# Side-chain swaps in a minibinder against a DUF2007 protein

The starting design is a 94-residue helical minibinder that lays its first and fourth helices against a DUF2007 domain-containing protein from a Chitinophagales bacterium. All structures and binding outcomes here are predictions, with no measurements behind them.

Target sequence: MDTEWIKVYETSKPHQAAMVQSILEEHNIKAVILNQQDSSYITIGEVAVYVSIEQAAEAYVIIDNQPL

Starting binder: EEEKEKKETKEEKKKRLISILKKFLKPFFELIGNDEVSEELEEKFAEIFENAEDEEEFVEEIMKLIGSPSRRVKRKLRRLVRLIKQIKEKILKD

Backbone model:
Amino acid sequence: MDTEWIKVYETSKPHQAAMVQSILEEHNIKAVILNQQDSSYITIGEVAVYVSIEQAAEAYVIIDNQPL
Amino acid sequence: EEEKEKKETKEEKKKRLISILKKFLKPFFELIGNDEVSEELEEKFAEIFENAEDEEEFVEEIMKLIGSPSRRVKRKLRRLVRLIKQIKEKILKD
């Protein structure tokens, strides 16, 4: 319970979340994906990328520099 | 002796929050092309962060502090503010 997670990226496209996770991990930032697109009848849903609070500032900059 | 692990005081939570906010300042200023971050600027950021009622107020007060930022800077600041708000809610929430 020592790690607090912050959502730093949200997208409707799972491949974009995976790319963000991979890029963050290349920079030694642990990233977790939470997929909220679980309903077959509801197309509205987001895939989110979370990082620790301690690394959120680094993640913010890295993500902002990506061509998305 | 008993619970250094469970209960942060309100003051300790605020100090932790300000420490985290300061970690965002240098990267944010680098993103907008401003390379000067002073202790005075950090103090003003923290003051605005504590006093602002919502994201829009926080954005407007920060923009006053850094001058006449572009629409690009405003967009980047809005992203930053949303992240900081999440962090504030997690730390100040029990």
């Amino acid at each position: 319970m020592d790690t607090e997670w912050i959502k730093v990226y949200e997208t409707s496209k799972p491949h974009q979340a995976a790319m963000v996770q991979s890029i963050l991990e290349e920079h030694n930032i642990k990233a977790v994906i939470l997929n909220q697109q679980d309903s077959s009848y509801i197309t509205i849903g987001e895939v989110a990328v979370y990082v620790s609070i301690e690394q959120a500032a680094e993640a913010y900059v890295i993500i902002d520099n990506q061509p998305l | 002796e008993e619970e250094k692990e469970k209960k942060e005081t309100k003051e300790e939570k605020k100090k932790r929050l300000i420490s985290i906010l300061k970690k965002f300042l240098k990267p944010f200023f680098e993103l907008i092309g401003n390379d000067e971050v002073s202790e005075e600027l950090e103090e003003k950021f923290a003051e605005i962060f504590e006093n602002a009622e919502d994201e829009e107020e926080f954005v407007e007060e920060i923009m006053k502090l850094i001058g006449s930022p572009s629409r690009r800077v405003k967009r980047k600041l809005r992203r930053l503010v949303r992240l900081i708000k999440q962090i504030k809610e997690k730390i100040l929430k029990d």

The binder's F24, P27, L31, R79, L80 and L83 gather around a target helix bearing A56, A57, Y60 and V61. Binder helix 4 continues along the target strand from W5 to V8, and binder I20 and I87 meet the target's loop residue I53. Salt bridges join binder R16 to target E4, and binder K76 and R79 to target D64. Each variant swaps binder residues in the current lead, the best design so far, and is compared with it.

## 1. R16->K/F28->M/K76->H

R16 pairs with target E4, F28 grazes target Y60, and K76 makes a backbone hydrogen bond to Y60 and a salt bridge to target D64. Swapping all three is expected to lower affinity sharply. No reliable pose emerges, so the cause is uncertain, although a mostly neutral histidine would be a poor partner for D64.

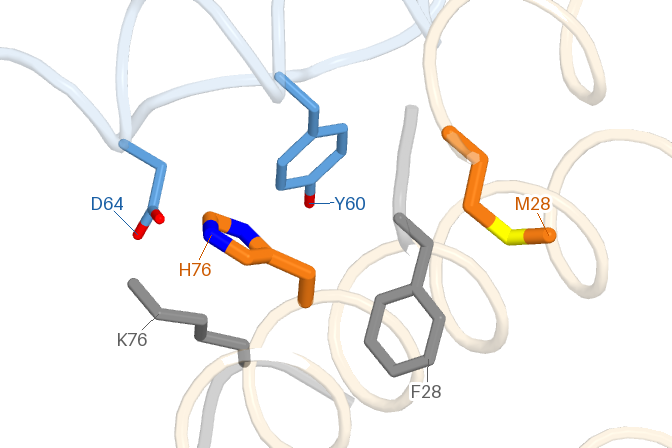
K76->H and F28->M near target Y60 and D64, with old side chains gray, new ones orange and target residues blue. Only one of the repeated predictions is pictured each time, with dashes for its possible hydrogen bonds; the text goes by what most predictions agree on, which may be fewer bonds.

## 2. F24->M/L31->I/Q86->M

F24 and L31 cover the target helix from A56 to D64, while Q86 hydrogen-bonds to the backbone of target K7. Under this variant, interaction is predicted to be disfavoured. Again the pose is uncertain. Methionine cannot reproduce glutamine's hydrogen bond, which may matter, but no swap is isolated.

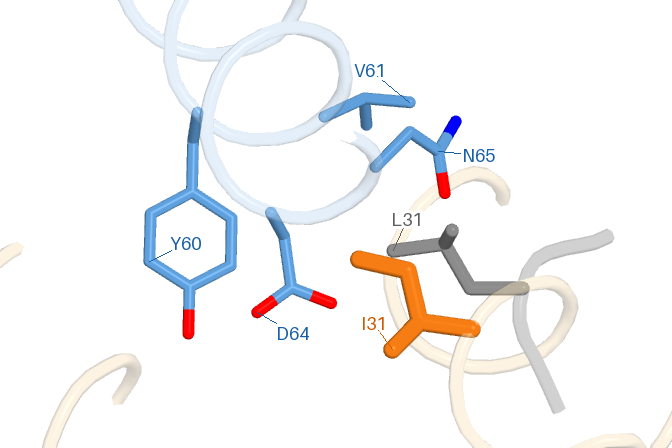
L31->I beside target Y60, V61, D64 and N65.

## 3. K23->R

K23, in helix 1, only brushes target E54 and A57. Upon this swap, the modelled complex forms less readily. Arginine is equally peripheral, and binder F24 loses its contact with target Y60. The larger charged group may disturb nearby packing without earning anything itself.

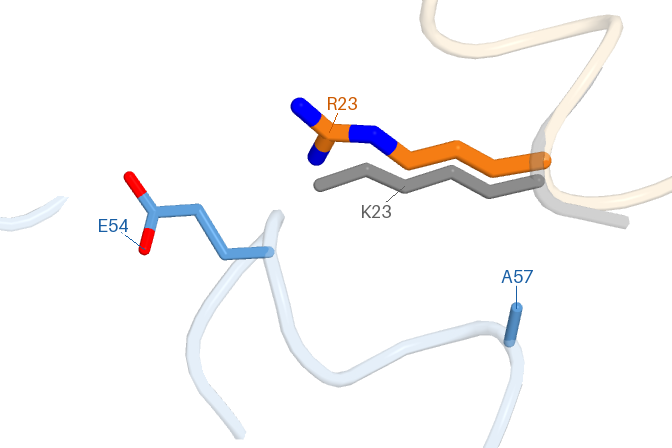
K23->R beside target E54 and A57.

## 4. P27->L/L80->V/L83->V

P27 rests on target V61, L80 on target Y60, and L83 on target V8 and Y60. The binder bearing these swaps is predicted to engage less tightly than the current lead. L27 adds target A57 and E58, but both valines make only glancing contact, and binder Q86 loses its hydrogen bond. Valine is probably too short to keep helix 4 seated.

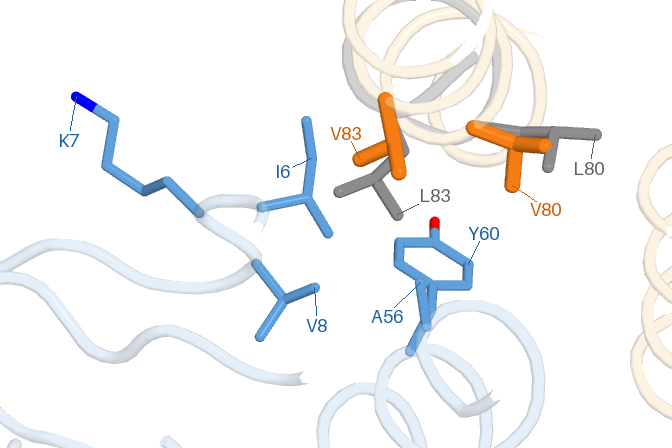
L83->V and L80->V with target I6, V8, A56 and Y60.

## 5. L83->I

L83 spans target V8 and Y60, linking strand and helix. With isoleucine here, predicted affinity moves upward, and the variant becomes the current lead. I83 keeps both partners, while binder F28 now packs against Y60. Since the size is unchanged, the gain presumably comes from a better-fitting shape.

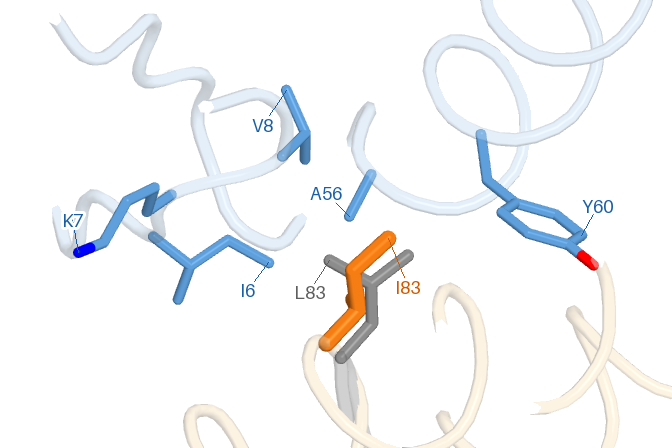
L83->I with target I6, V8, A56 and Y60.

## 6. L31->V/L80->M/K90->I

L31 contacts target Y60, V61 and D64, L80 contacts Y60, and K90 lies on target W5 and I6, hydrogen-bonding to the W5 backbone. Together these swaps are expected to raise affinity, and all three carry forward.

V31 now only skims Y60, M80 stays on it, and I90 settles against target E4 and I53. Elsewhere in the binder, I91 reaches I53, K23 hydrogen-bonds to the target E54 backbone, and P27 gains Y60 as F28 loses it. More hydrophobic cover for I53 is a plausible benefit, though the credit cannot be divided.

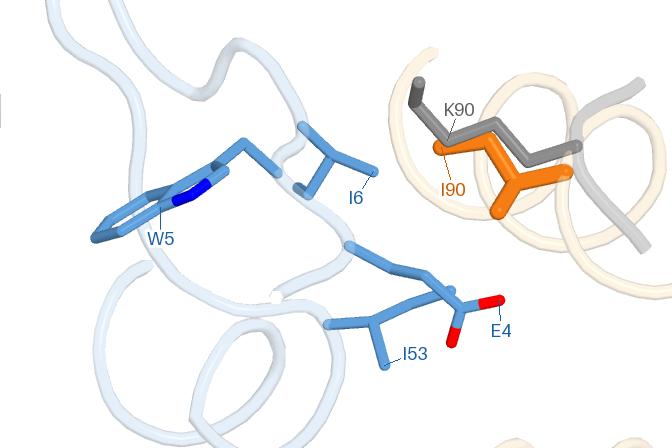
K90->I with target E4, W5, I6 and I53.

## 7. K76->Q

K76 holds target Y60 through a backbone hydrogen bond and target D64 through a salt bridge. With glutamine, interaction is predicted to be disfavoured. Q76 keeps the backbone bond and hydrogen-bonds to D64, while several contacts shift elsewhere. A neutral amide apparently cannot replace the charge pairing.

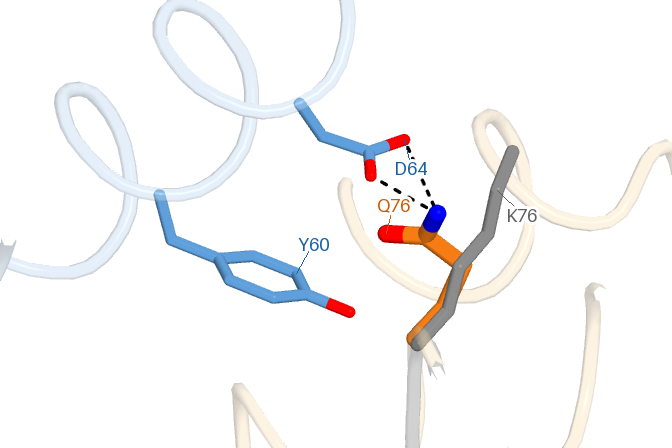
K76->Q beside target Y60 and D64.

## 8. R79->Q/I83->F/I87->M

In the current lead, R79 grazes target Y60 and I63, I83 meets target V8 and Y60, and I87 meets target I6 and I53. Upon these swaps, the modelled complex forms far less readily. F83 and M87 keep their partners, but Q79 has none, and binder M80 leaves Y60. A phenyl ring at 83 may wedge the surfaces apart, though it is not tested alone.

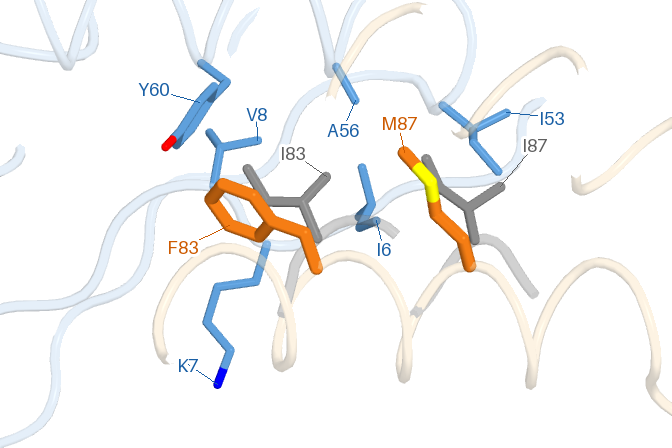
I83->F and I87->M with target I6, V8, I53 and Y60.

## 9. R16->F/K23->D/R79->M

R16 and K23 form salt bridges with target E4 and E54 respectively, while R79 lightly touches target Y60 and I63. This binder is predicted to engage far less tightly than the current lead. M79 packs against Y60, but F16 and D23 find no lasting partner. Removing two salt bridges and placing an acid near E54 probably explains the loss.

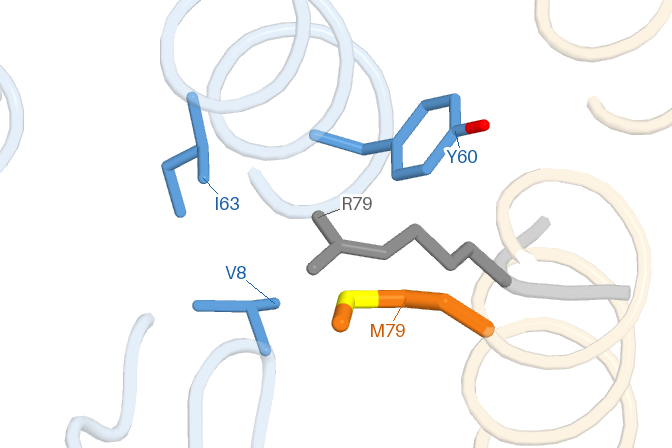
R79->M with target V8, Y60 and I63.

## 10. E2->P

E2 sits in the binder's N-terminal loop, without a steady target contact. Under this swap, predicted affinity barely moves, and the current lead stands. Proline is just as detached, which likely explains the indifference.

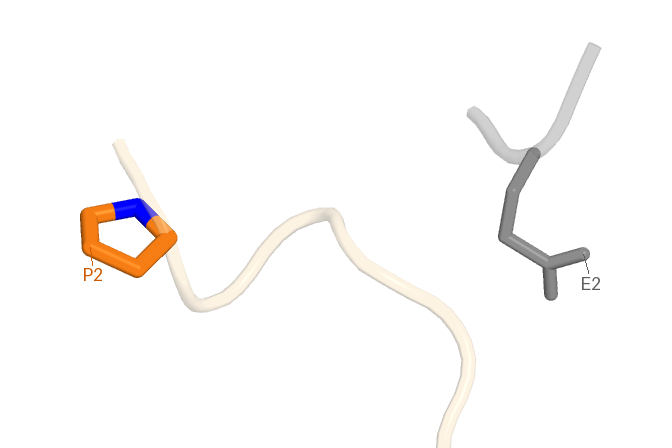
E2->P, with the old binder laid onto the new pose and no target residue close enough to draw.

## 11. E2->P/F24->M/P27->A

E2 is free of the target, F24 lies on target A56 and A57, and P27 on target Y60 and V61. The combination is expected to raise affinity and becomes the current lead.

M24 reaches Y60 as well as both alanines, and A27 contacts A57 and Y60. Binder E30 gains V61, and V31 gains V61 and target D64, although K23 loses its hydrogen bond and I91 leaves target I53. Since E2->P alone changes little, the helix 1 swaps are the likely source: a flexible methionine and a helix-favouring alanine may let the helices nest better. F24->M also appears in the unfavourable variant 2, so its value may depend on context.

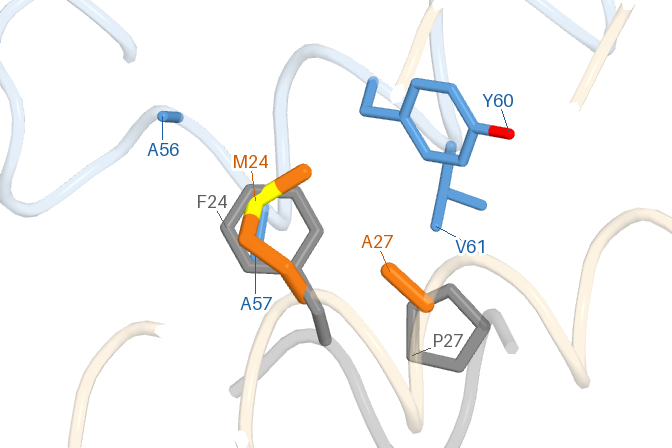
F24->M and P27->A with target A56, A57, Y60 and V61.

## 12. K76->N

K76 retains its backbone bond to target Y60 and both packs against and pairs with target D64. With asparagine, interaction is predicted to be disfavoured. N76 hydrogen-bonds to both residues but loses the packing and salt bridge. As with glutamine, the missing positive charge is the likely cost.

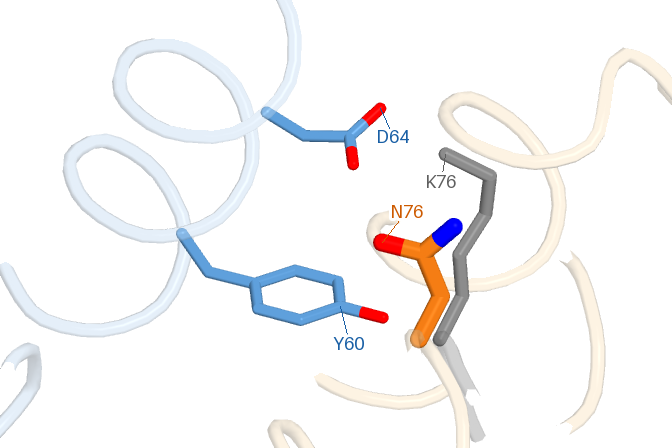
K76->N beside target Y60 and D64.

## 13. R16->H/A27->K/F28->L

R16 pairs with target E4, A27 sits on target A57 and Y60, and F28 again packs against Y60. Upon these swaps, the modelled complex forms far less readily. H16 makes no salt bridge, K27 shifts to target V61, and L28 only grazes Y60. Binder M24, E30 and V31 each shed a contact, suggesting that helix 1 loosens as a whole.

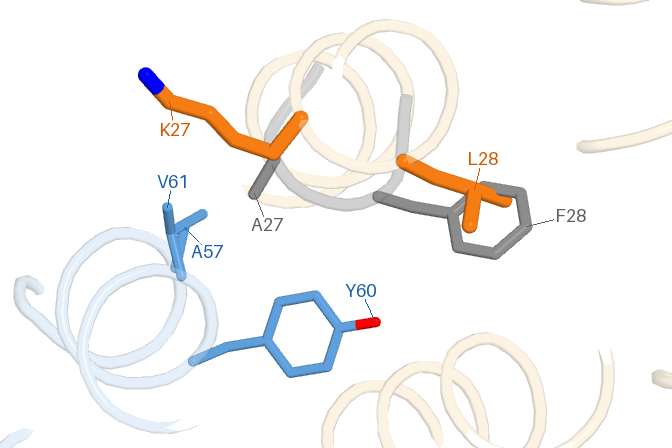
A27->K and F28->L with target A57, Y60 and V61.

## 14. E5->F/N51->D/R79->M

Binder E5 and N51 have no steady target partners, whereas R79 now lies on target Y60 and pairs with target D64. This binder is predicted to engage about as tightly as the current lead, which is retained. F5 and D51 stay detached, and M79 merely brushes target V8 and Y60. The salt bridge from 79 seems dispensable, perhaps because K76 still serves D64.

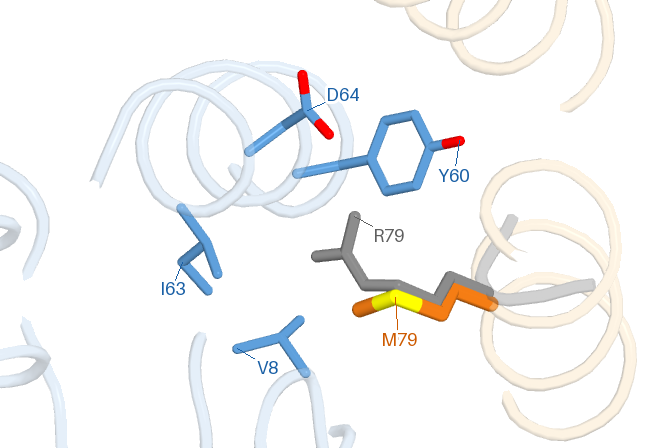
R79->M with target V8, Y60, I63 and D64.

## 15. E30->N/V31->L/L77->P

E30 rests on target V61, V31 on target Y60, V61 and D64, and L77 just touches Y60. Under these swaps, predicted affinity moves steeply downward. L31 keeps its partners, but N30 and P77 have none. Despite a new salt bridge from binder R82 to target E10, neighbouring K76 loses its backbone bond to Y60, so proline may be distorting helix 4.

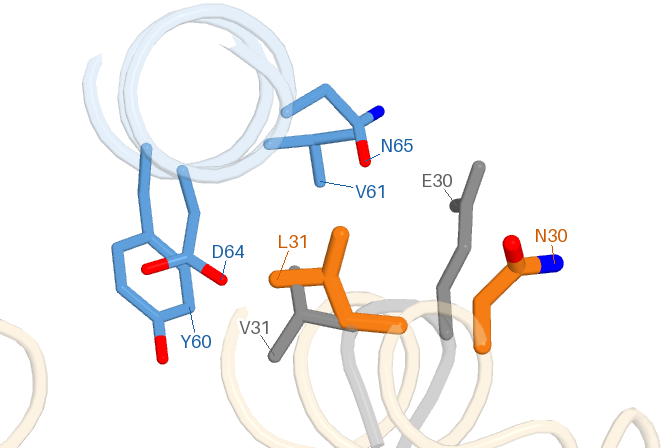
V31->L and E30->N with target Y60, V61 and D64.

## 16. F28->P/E30->D/L77->F

F28 packs against target Y60, E30 against target V61, and L77 is at the edge of Y60. These swaps are expected to lower affinity greatly. P28 scarcely reaches Y60, D30 and F77 make no lasting contact, and binder I20, M24 and A27 each lose a partner. Proline and aspartate both form helices poorly and may unsettle helix 1.

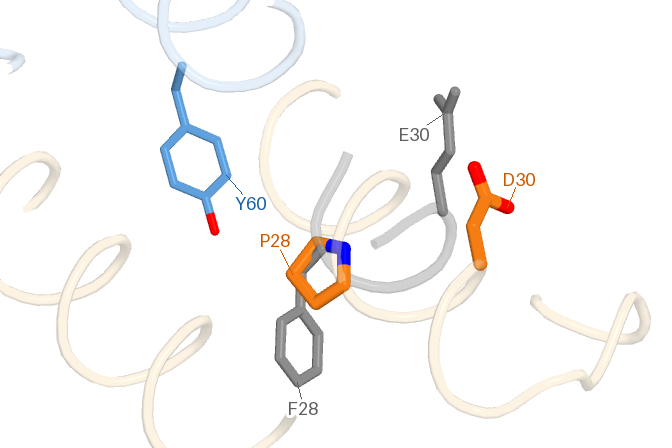
F28->P and E30->D near target Y60, with the old binder laid onto the new pose.

## 17. I87->M

I87 sits against target I6 and I53. With methionine, interaction is predicted to be essentially unaffected, and the current lead stays. M87 keeps both contacts, while binder I90 moves to I6 and I91 takes up I53. This patch appears to accept either hydrophobic shape, which points to the other swaps as the cause of the loss in variant 8.

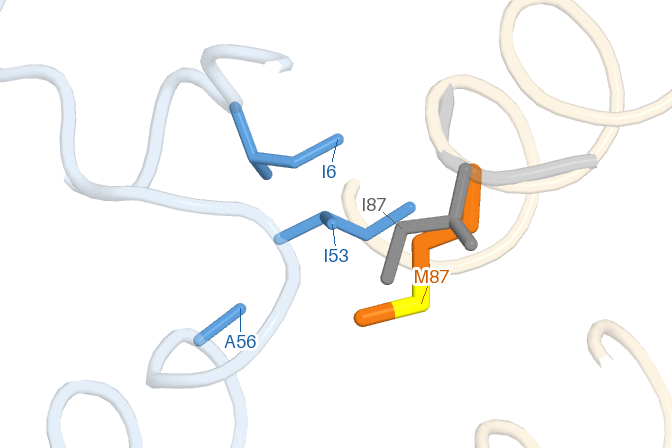
I87->M with target I6, I53 and A56.

## 18. R16->K/F28->V/L77->R

R16 pairs with target E4, while F28 packs against target Y60 and L77 skims it. Upon these swaps, the modelled complex forms far less readily. With no dependable pose, contacts cannot explain the result. As in variant 1, however, the arginine at 16 and the ring at 28 are removed together.

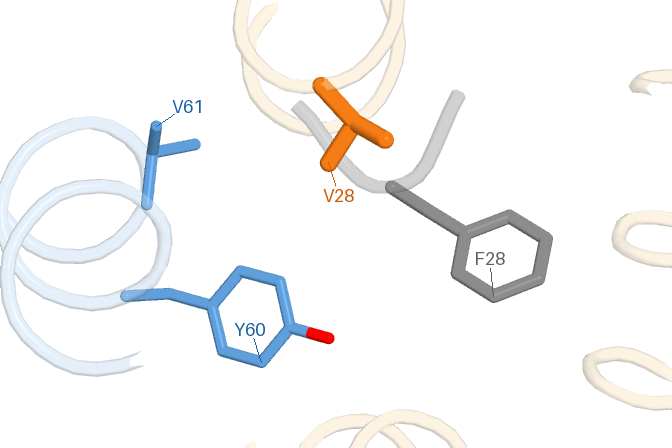
F28->V near target Y60 and V61.

## 19. K10->L

K10, early in helix 1, has no steady target partner. The binder bearing leucine here is predicted to engage about as tightly as the current lead, and the swap is not kept. L10 also stays clear of the target, so its hydrophobicity presumably goes unused.

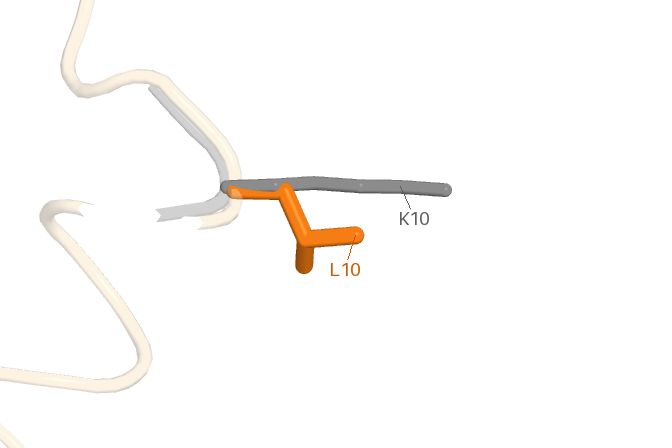
K10->L, with no target residue close enough to draw.

## The resulting design and the target's preferences

The best design is variant 11, carrying E2->P/F24->M/P27->A/L31->V/L80->M/L83->I/K90->I. It is predicted to bind far better than the starting design, with a confidently modelled interface.

Final binder: EPEKEKKETKEEKKKRLISILKKMLKAFFEVIGNDEVSEELEEKFAEIFENAEDEEEFVEEIMKLIGSPSRRVKRKLRRMVRIIKQIKEIILKD

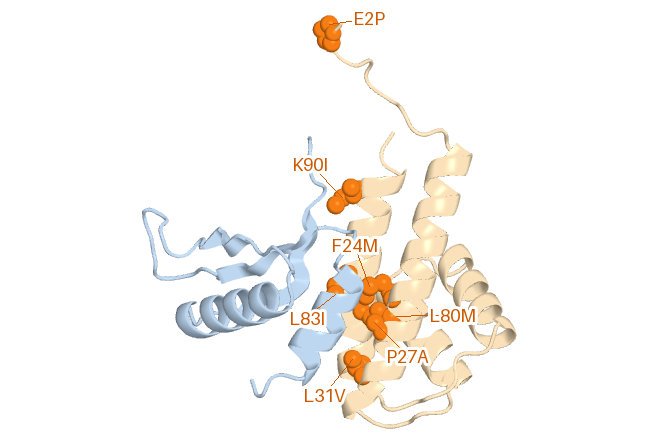
The final complex, with the target pale blue, the binder pale orange and side chains that differ from the start as orange spheres.

The predictions favour a close hydrophobic enclosure of target Y60, supplied by binder M24, A27, F28, V31, M80 and I83. Isoleucine at 83 is the only swap that helps on its own. Target I6 and I53 suit aliphatic cover from binder I20, I87 and I90, with methionine also accepted at 87, while binder Q86 hydrogen-bonds to the target K7 backbone.

At the edges, the predictions favour positive charge opposite the target's acids. Lysine at 76 outperforms both neutral amides against D64, whereas R79 appears replaceable by methionine. Arginine at 16, facing E4, and phenylalanine at 28 seem worth keeping: every variant that replaces either fares much worse, though always alongside other swaps.

The predictions argue against arginine at 23 and, on the evidence of combined swaps, against an acid at 23, valines at 80 and 83, bulky residues at 27 or 83, and proline at 28 or 77. Swaps away from the interface offer no predicted gain.